Biochemist: The target is myotubularin-related protein 9: MEFAELIKTPRVDGVVLHRPFLPTVEGTLCLTGHHLILSSRQDNTEELWLLHSNIDSIEKRFVGSLGSIIVKCKDLRVIQLDIPGMDECLNIASSIEVKASAPDLHHDP

The starting nanobody, numbered sequentially along its chain, is: QVQLQESGGGLVQAGGSLRLSCAASGSTVSGNVLTWYRQAPGKQREWVATMSRSGNTAYASSVEGRFTLSRDNAKNTVYLQMNSLKPEDTAVYYCNLIVDSYEYWGQGTQVTVSS

In silico complex, binder last:
């Protein structure tokens, strides 16, 4: 047996990031124990790194099998993640909710 | 099958250095997210450092400036250079790799820093 911890959905390809007044970015979303990281599908000079502890709340929305997560951050940023697949979206949202509510023992970038 | 093997741990005096290696097989380290964690007895697992898919790095504040990630794609290995080691760095160090929809862990390597 591998020592892989049970993390149901640590990565989803084909995620679309929406930010106010900026173009959308399509890429791969990865959840680590500490960060939510979106890496552009194209070569990019910019990655989104978001500390789980910086997330204030999320809201889930579904249209068919496409799920969207609206992320409201403690620094007042608001972003939207469109995630292909209802199960993937629900697993990601659950992971964010758990990690965002955990005690903030690691104040790192 | 993806497998990770940590190595390079050992006993070292405070102020010394060690270089940990995480060698991967069954997938590449390039283009995937690799994270080092550590766990001391009786404590929760602690994040140490992450290298993103694009190669950008981030470090826990307790190790920033002392620890450095690097990658050798030809050897399919990520290194954690640990300088100015303190007794508080004593732990089992684990590497973690996210490939496709799965998270993989190595078995860990012990680092012991004596005062």
């Amino acid at each position: 047996m591998e020592f892989a911890e049970l993390i149901k959905t640590p990565r989803v390809d084909g995620v679309v990031l929406h930010r106010p007044f900026l173009p959308t970015v399509e890429g791969t979303l990865c959840l680590t124990g500490h960060h939510l990281i979106l890496s552009s599908r194209q070569d990019n000079t910019e990655e989104l790194w978001l500390l789980h502890s910086n997330i204030d709340s999320i809201e889930k929305r579904f249209v068919g099998s496409l799920g969207s997560i609206i992320v409201k951050c403690k620094d007042l940023r608001v972003i939207q993640l469109d995630i292909p697949g209802m199960d993937e979206c629900l697993n990601i949202a659950s992971s964010i909710e758990v990690k965002a509510s955990a005690p903030d023992l690691h104040h790192d970038p | 099958q993806v497998q990770l093997q940590e190595s390079g741990g050992g006993l070292v005096q405070a102020g010394g250095s060690l270089r940990l290696s995480c060698a991967a097989s069954g997938s590449t380290v390039s283009g995937n997210v690799l994270t080092w964690y550590r766990q001391a007895p009786g404590k929760q697992r602690e994040w140490v450092a992450t290298m993103s898919r694009s190669g950008n790095t981030a470090y826990a504040s307790s190790v920033e400036g002392r620890f450095t990630l690097s990658r050798d794609n030809a050897k399919n290995t990520v290194y954690l250079q640990m300088n100015s080691l303190k007794p508080e760095d004593t732990a089992v160090y684990y590497c973690n790799l996210i490939v496709d929809s799965y998270e993989y862990w190595g078995q860990g390597t012990q680092v012991t820093v004596s005062s």

Structural biologist: All structures and binding effects here are computed rather than measured.

Biochemist: Does changing the nanobody's arginine 53 to leucine reduce binding?

Structural biologist: No, it is predicted to increase it. In CDR2, Arg53 lies against target Thr28 and Ser39, but also near the positive Arg11. Leucine keeps the packing and adds target Cys30, and removing the charge repulsion probably helps. This becomes the parent sequence.

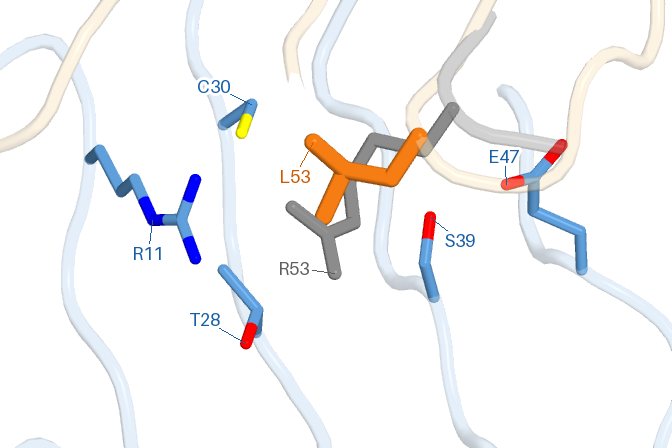
Arginine 53 (gray, old) to leucine (orange, new), with target Arg11, Thr28, Cys30 and Ser39 in blue. Throughout, dashed lines are the polar contacts of just the one model drawn; the text goes by what most predictions agree on, which may be fewer bonds.

Biochemist: Does a variant with threonine 35 to histidine, serine 54 to asparagine and aspartate 100 to glutamate hold on more tightly?

Structural biologist: Seemingly not; its predicted grip loosens greatly. The parent's Ser54 hydrogen-bonds to target Glu47, while Thr35 and Asp100 only graze the target. The variant has no reliable modelled placement, so the cause is unclear.

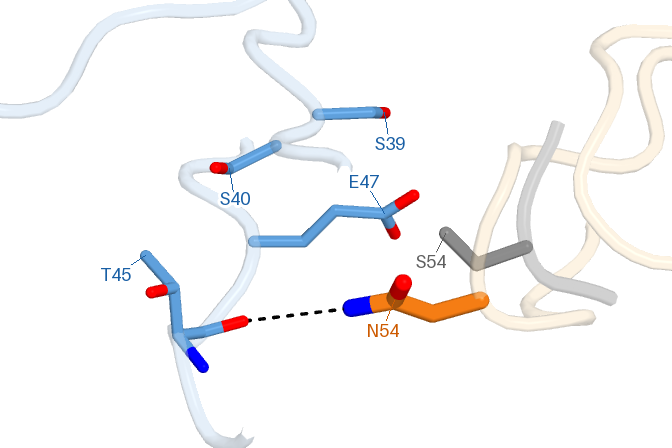
Serine 54 to asparagine, near target Ser39, Ser40 and Glu47.

Biochemist: How does valine 29 to isoleucine change binding?

Structural biologist: It leaves predicted binding about as is. Neither side chain makes lasting target contact from this CDR1 position, so the parent stays.

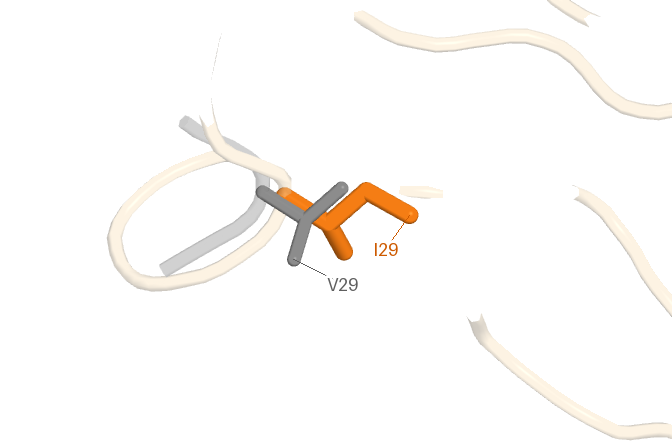
Valine 29 to isoleucine, with no target residue close enough to draw.

Biochemist: Before I order threonine 50 to asparagine, leucine 53 to phenylalanine and isoleucine 98 to valine together, do they hurt binding?

Structural biologist: Yes, predicted binding suffers badly. All three original residues provide packing: Thr50 against target Trp49, Leu53 against Thr28, Cys30 and Ser39, and CDR3's Ile98 against Pro10 and Thr32. Reshaping them together may spoil the fit, but no dependable complex emerges to show how.

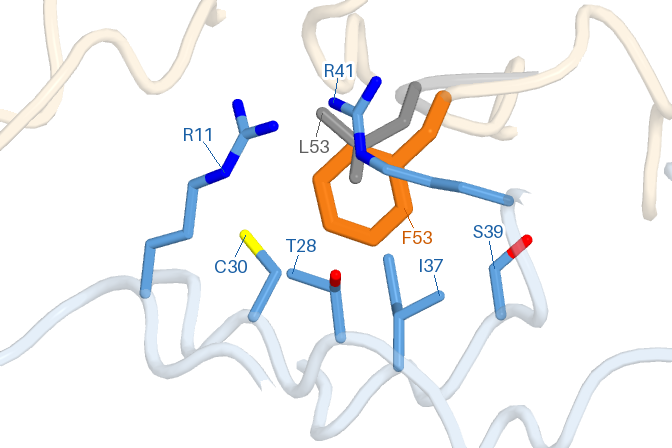
Leucine 53 to phenylalanine, near target Thr28, Cys30 and Ser39.

Biochemist: How does tyrosine 102 to serine look for binding?

Structural biologist: Unremarkable, with computed binding essentially unchanged. Both residues merely brush target Pro10, so the ring seems dispensable. The parent stays.

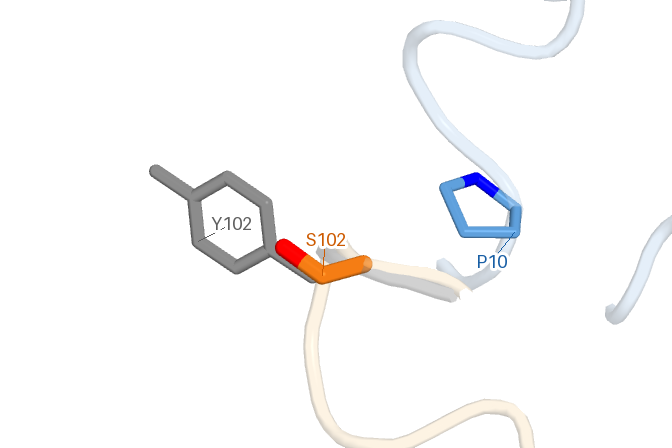
Tyrosine 102 to serine, beside target Pro10.

Biochemist: Give me a call on valine 33 to threonine, leucine 34 to isoleucine and alanine 58 to lysine: keep, cut or indifferent?

Structural biologist: Keep; predicted binding improves, and all three enter the parent sequence. Position 58 still rests on target Trp49, where lysine's long chain might cover the ring better. But position 33 loosens against target Cys30, position 34 makes no stable contact either way, and the nanobody's Glu103 loses packing on target Ile7 and Pro10. The contacts don't clearly explain the gain.

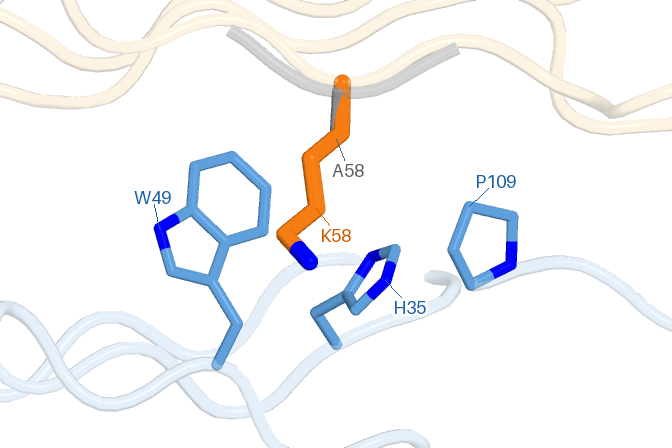
Alanine 58 to lysine, near target His35, Trp49 and Pro109.

Biochemist: Do threonine 50 to serine, serine 52 to tyrosine and isoleucine 98 to leucine reduce binding?

Structural biologist: Yes, the predicted drop is large. The parent's Ser52 hydrogen-bonds to target Glu47 and joins Thr50 against Trp49, while Ile98 meets Pro10 and Thr32. Tyrosine may be too bulky there, though without a trustworthy placement I can't single it out.

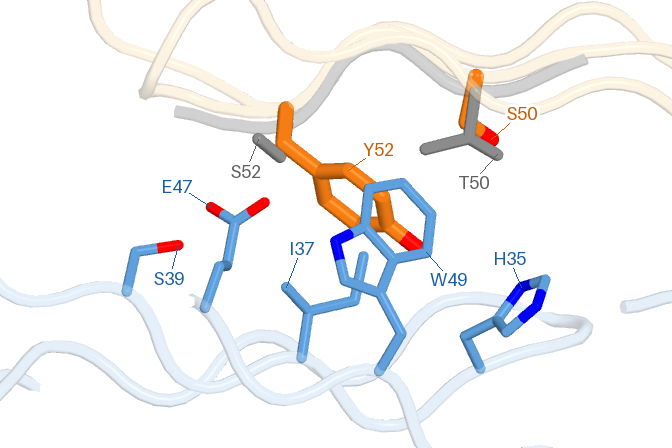
Serine 52 to tyrosine and threonine 50 to serine, laid onto the parent's pose near target Glu47 and Trp49.

Biochemist: Does combining threonine 35 to leucine, lysine 58 to isoleucine and glutamate 103 to phenylalanine tighten the hold?

Structural biologist: Seemingly not; the modelled grip is far looser. Leu35 now packs against target Thr32, Ile58 stays on Trp49, and Phe103 covers Ala4, Ile7 and Pro10. However, the nanobody's Tyr37 loses its hydrogen bond to the target's Gly33 backbone, and Ile98 leaves Thr32. The added hydrophobic bulk may displace more useful contacts.

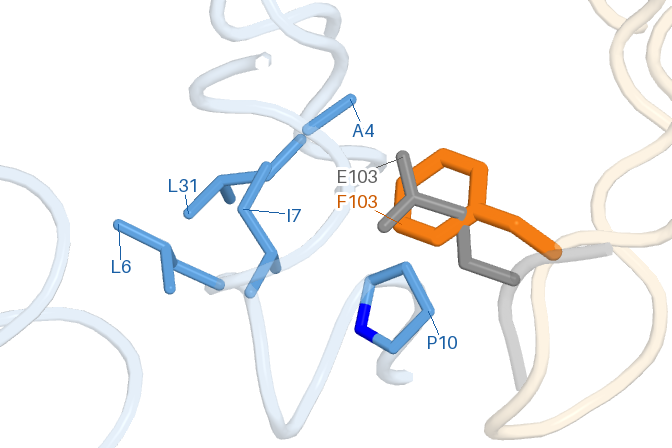
Glutamate 103 to phenylalanine, near target Ala4, Ile7 and Pro10.

Biochemist: What do threonine 33 to valine, leucine 53 to serine and lysine 58 to alanine do to binding?

Structural biologist: They erode predicted binding severely. Val33 regains target Cys30 and Ala58 still touches Trp49, while Ser53 trades packing on Thr28 and Ser39 for a hydrogen bond to Ser39. Two substitutions simply restore starting residues, so I suspect losing leucine matters, though it isn't isolated.

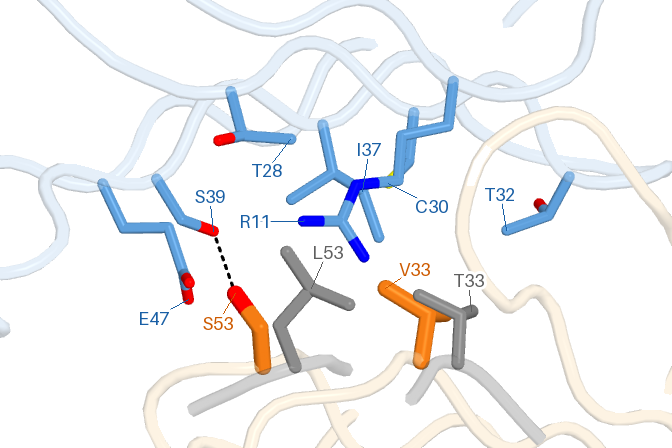
Leucine 53 to serine and threonine 33 to valine, near target Thr28, Cys30 and Ser39.

Biochemist: Before I order asparagine 56 to serine, serine 101 to arginine and glutamate 103 to valine, does that combination hurt?

Structural biologist: Yes, binding suffers in the prediction. Ser56 preserves the hydrogen bond to target Glu47, Arg101 gains a salt bridge with Glu88, and Val103 sits against Pro10. Meanwhile, Ile98 loses target Thr32, and the framework slips off target Met1. A new salt bridge doesn't guarantee a net gain.

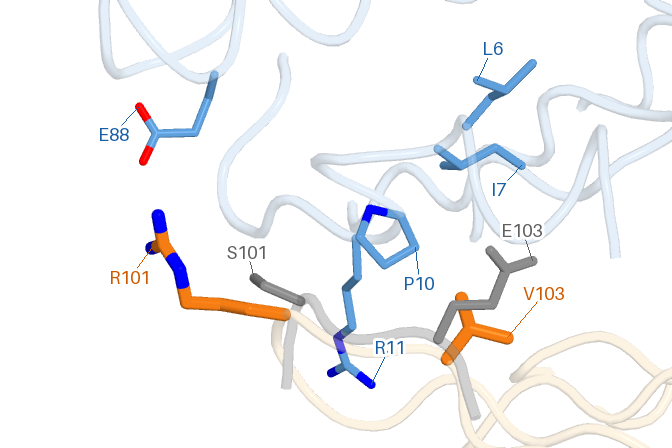
Serine 101 to arginine and glutamate 103 to valine, near target Pro10 and Glu88.

Biochemist: How does aspartate 100 to glutamate look on its own?

Structural biologist: Unremarkable; expected binding is about the same, and the parent stays. The longer acid still only skims target Arg11, and now Pro10. This shifts suspicion for the earlier loss toward His35 or Asn54.

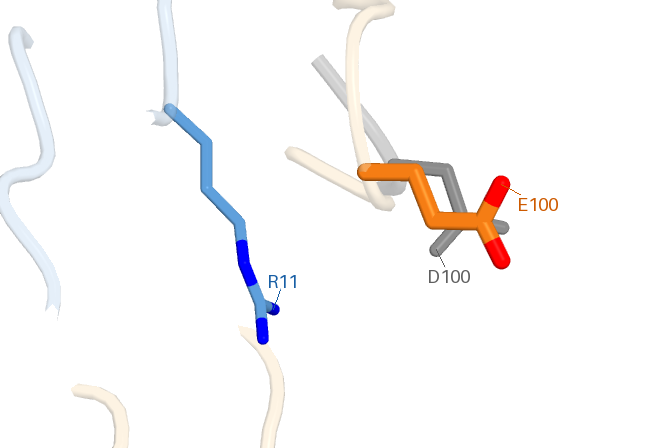
Aspartate 100 to glutamate, beside target Arg11.

Biochemist: Keep, cut or indifferent on threonine 35 to leucine, tyrosine 59 to phenylalanine and serine 101 to glutamate?

Structural biologist: Indifferent; predicted binding is roughly flat, so none carries forward. Leu35 again packs against target Thr32, Phe59 gives up a faint contact with Pro109, and position 101 remains peripheral. Leucine 35 thus looks tolerable, which makes Ile58 or Phe103 the likelier trouble earlier.

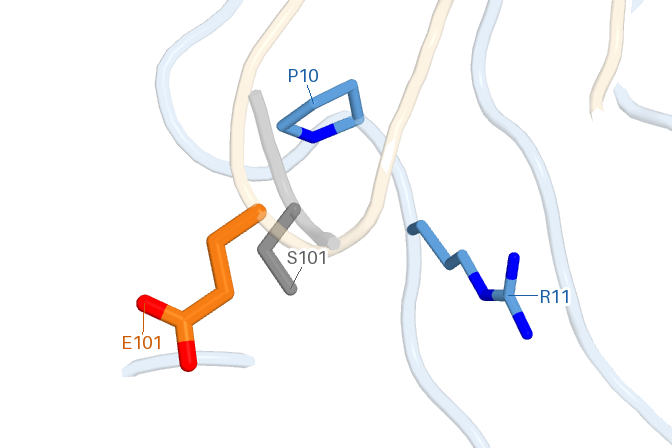
Serine 101 to glutamate, near target Pro10 and Arg11.

Biochemist: Do serine 52 to asparagine, leucine 53 to isoleucine and aspartate 100 to glycine reduce binding?

Structural biologist: Yes, they are predicted to reduce it. Asn52 retains target Glu47 and Trp49, Ile53 retains Thr28 and Ser39, and position 100 stays marginal. The contacts don't account for the loss; side-chain shape or glycine's flexibility might.

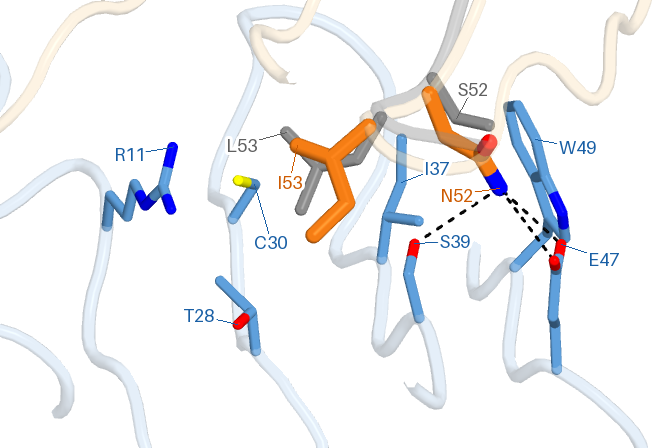
Leucine 53 to isoleucine and serine 52 to asparagine, near target Thr28, Ser39, Glu47 and Trp49.

Biochemist: Does a variant with lysine 58 to glycine, tyrosine 59 to glycine and tyrosine 102 to lysine hold on more tightly?

Structural biologist: Seemingly not; its computed grip loosens. Gly58 hardly reaches target Trp49, Gly59 loses the light touch on Pro109, and position 102 still just brushes Pro10. The lost packing could matter, and adjacent glycines may also make CDR2 floppier.

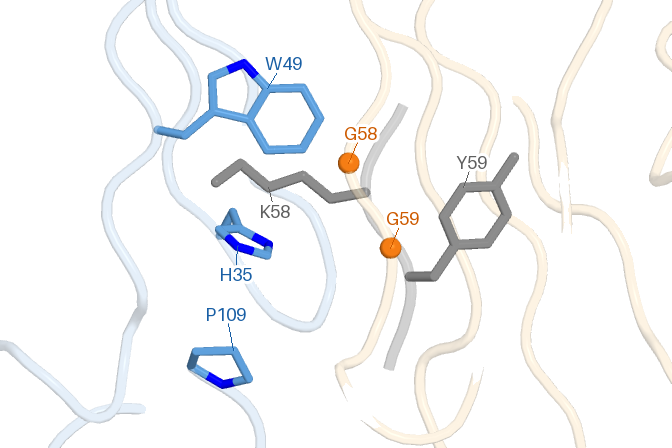
Lysine 58 and tyrosine 59 to glycine, near target Trp49 and Pro109.

Biochemist: How do leucine 53 to proline, serine 54 to glutamine and isoleucine 98 to threonine change binding?

Structural biologist: They erode it sharply in the prediction. Pro53 loses target Thr28 and Thr98 loses Thr32. Gln54 replaces serine's hydrogen bond to target Glu47 with packing on Ser39 and Glu47, plus a hydrogen bond to the Ser40 backbone. Thinner packing at 53 and 98 may outweigh that.

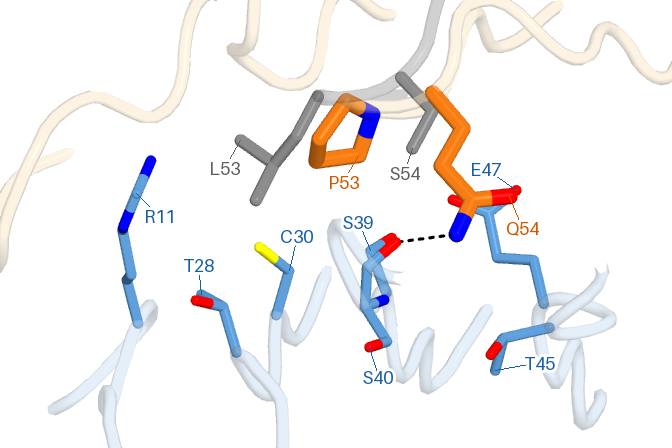
Leucine 53 to proline and serine 54 to glutamine, near target Thr28, Ser39, Ser40 and Glu47.

Biochemist: Before I order serine 54 to arginine, aspartate 100 to glutamate and tyrosine 102 to serine, do they hurt binding?

Structural biologist: No, they are actually predicted to help, and all three join the parent sequence. Like glutamine, Arg54 lies along target Ser39 and Glu47 and hydrogen-bonds to the Ser40 backbone, but it also brings positive charge near Glu47. The nanobody's Glu103 gains packing on target Leu6 and Ile7. Glu100 and Ser102 remain peripheral and were each neutral alone, so arginine is the likeliest contributor, though never tried by itself.

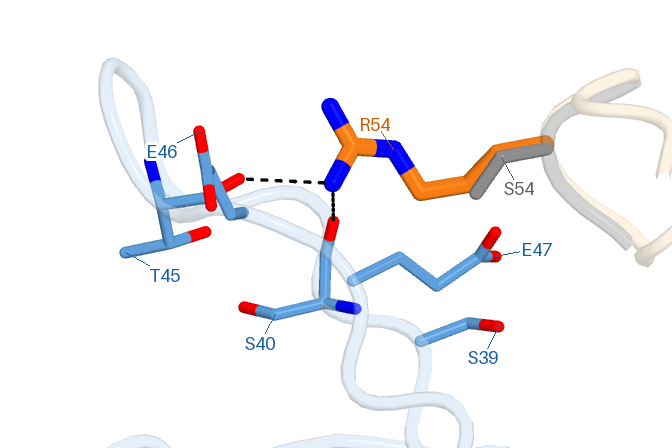
Serine 54 to arginine, near target Ser39, Ser40 and Glu47.

Biochemist: Which design comes out best overall?

Structural biologist: That last variant, predicted to bind far better than the start, with a confidently modelled interface: QVQLQESGGGLVQAGGSLRLSCAASGSTVSGNTITWYRQAPGKQREWVATMSLRGNTKYASSVEGRFTLSRDNAKNTVYLQMNSLKPEDTAVYYCNLIVESSEYWGQGTQVTVSS

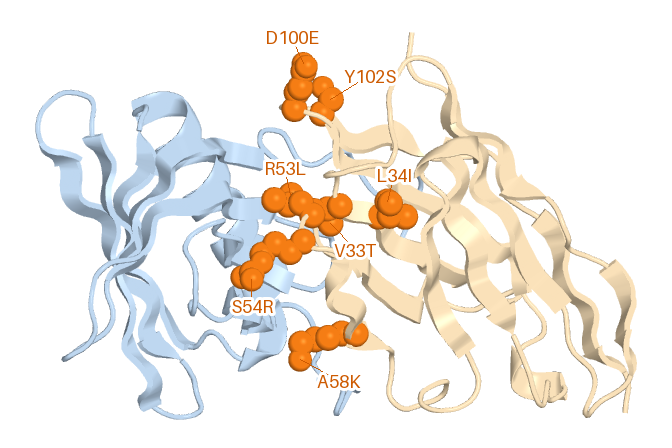
The final complex, with the target pale blue, the nanobody pale orange and side chains differing from the start as orange spheres.

Biochemist: What does this target want from a binder?

Structural biologist: The predictions favor an interface centered on CDR2. They prefer leucine at 53, against target Thr28 and Ser39, over a positive charge near Arg11. Arginine appears better placed at 54, beside target Glu47. Small polar Ser52 and Asn56 hydrogen-bond to that glutamate, while Thr50, Ser52 and Lys58 pack around target Trp49.

Elsewhere, they favor keeping Ile98 against target Pro10 and Thr32, and Glu103 along Leu6 and Ile7. The nanobody's Asn32 hydrogen-bonds to target Arg11. In the framework, Tyr37 bonds to the target's Gly33 backbone, Trp47 lies against His34, His35 and Asp108, and Ser61 bonds to His107 and Asp108. Nanobody positions 29, 100 and 102 tolerate the single substitutions tried.

They discourage bulky aromatics at 52, 53 or 103, glycines at 58 and 59, and replacing Thr50, Leu53 or Ile98, although those warnings all come from combined substitutions.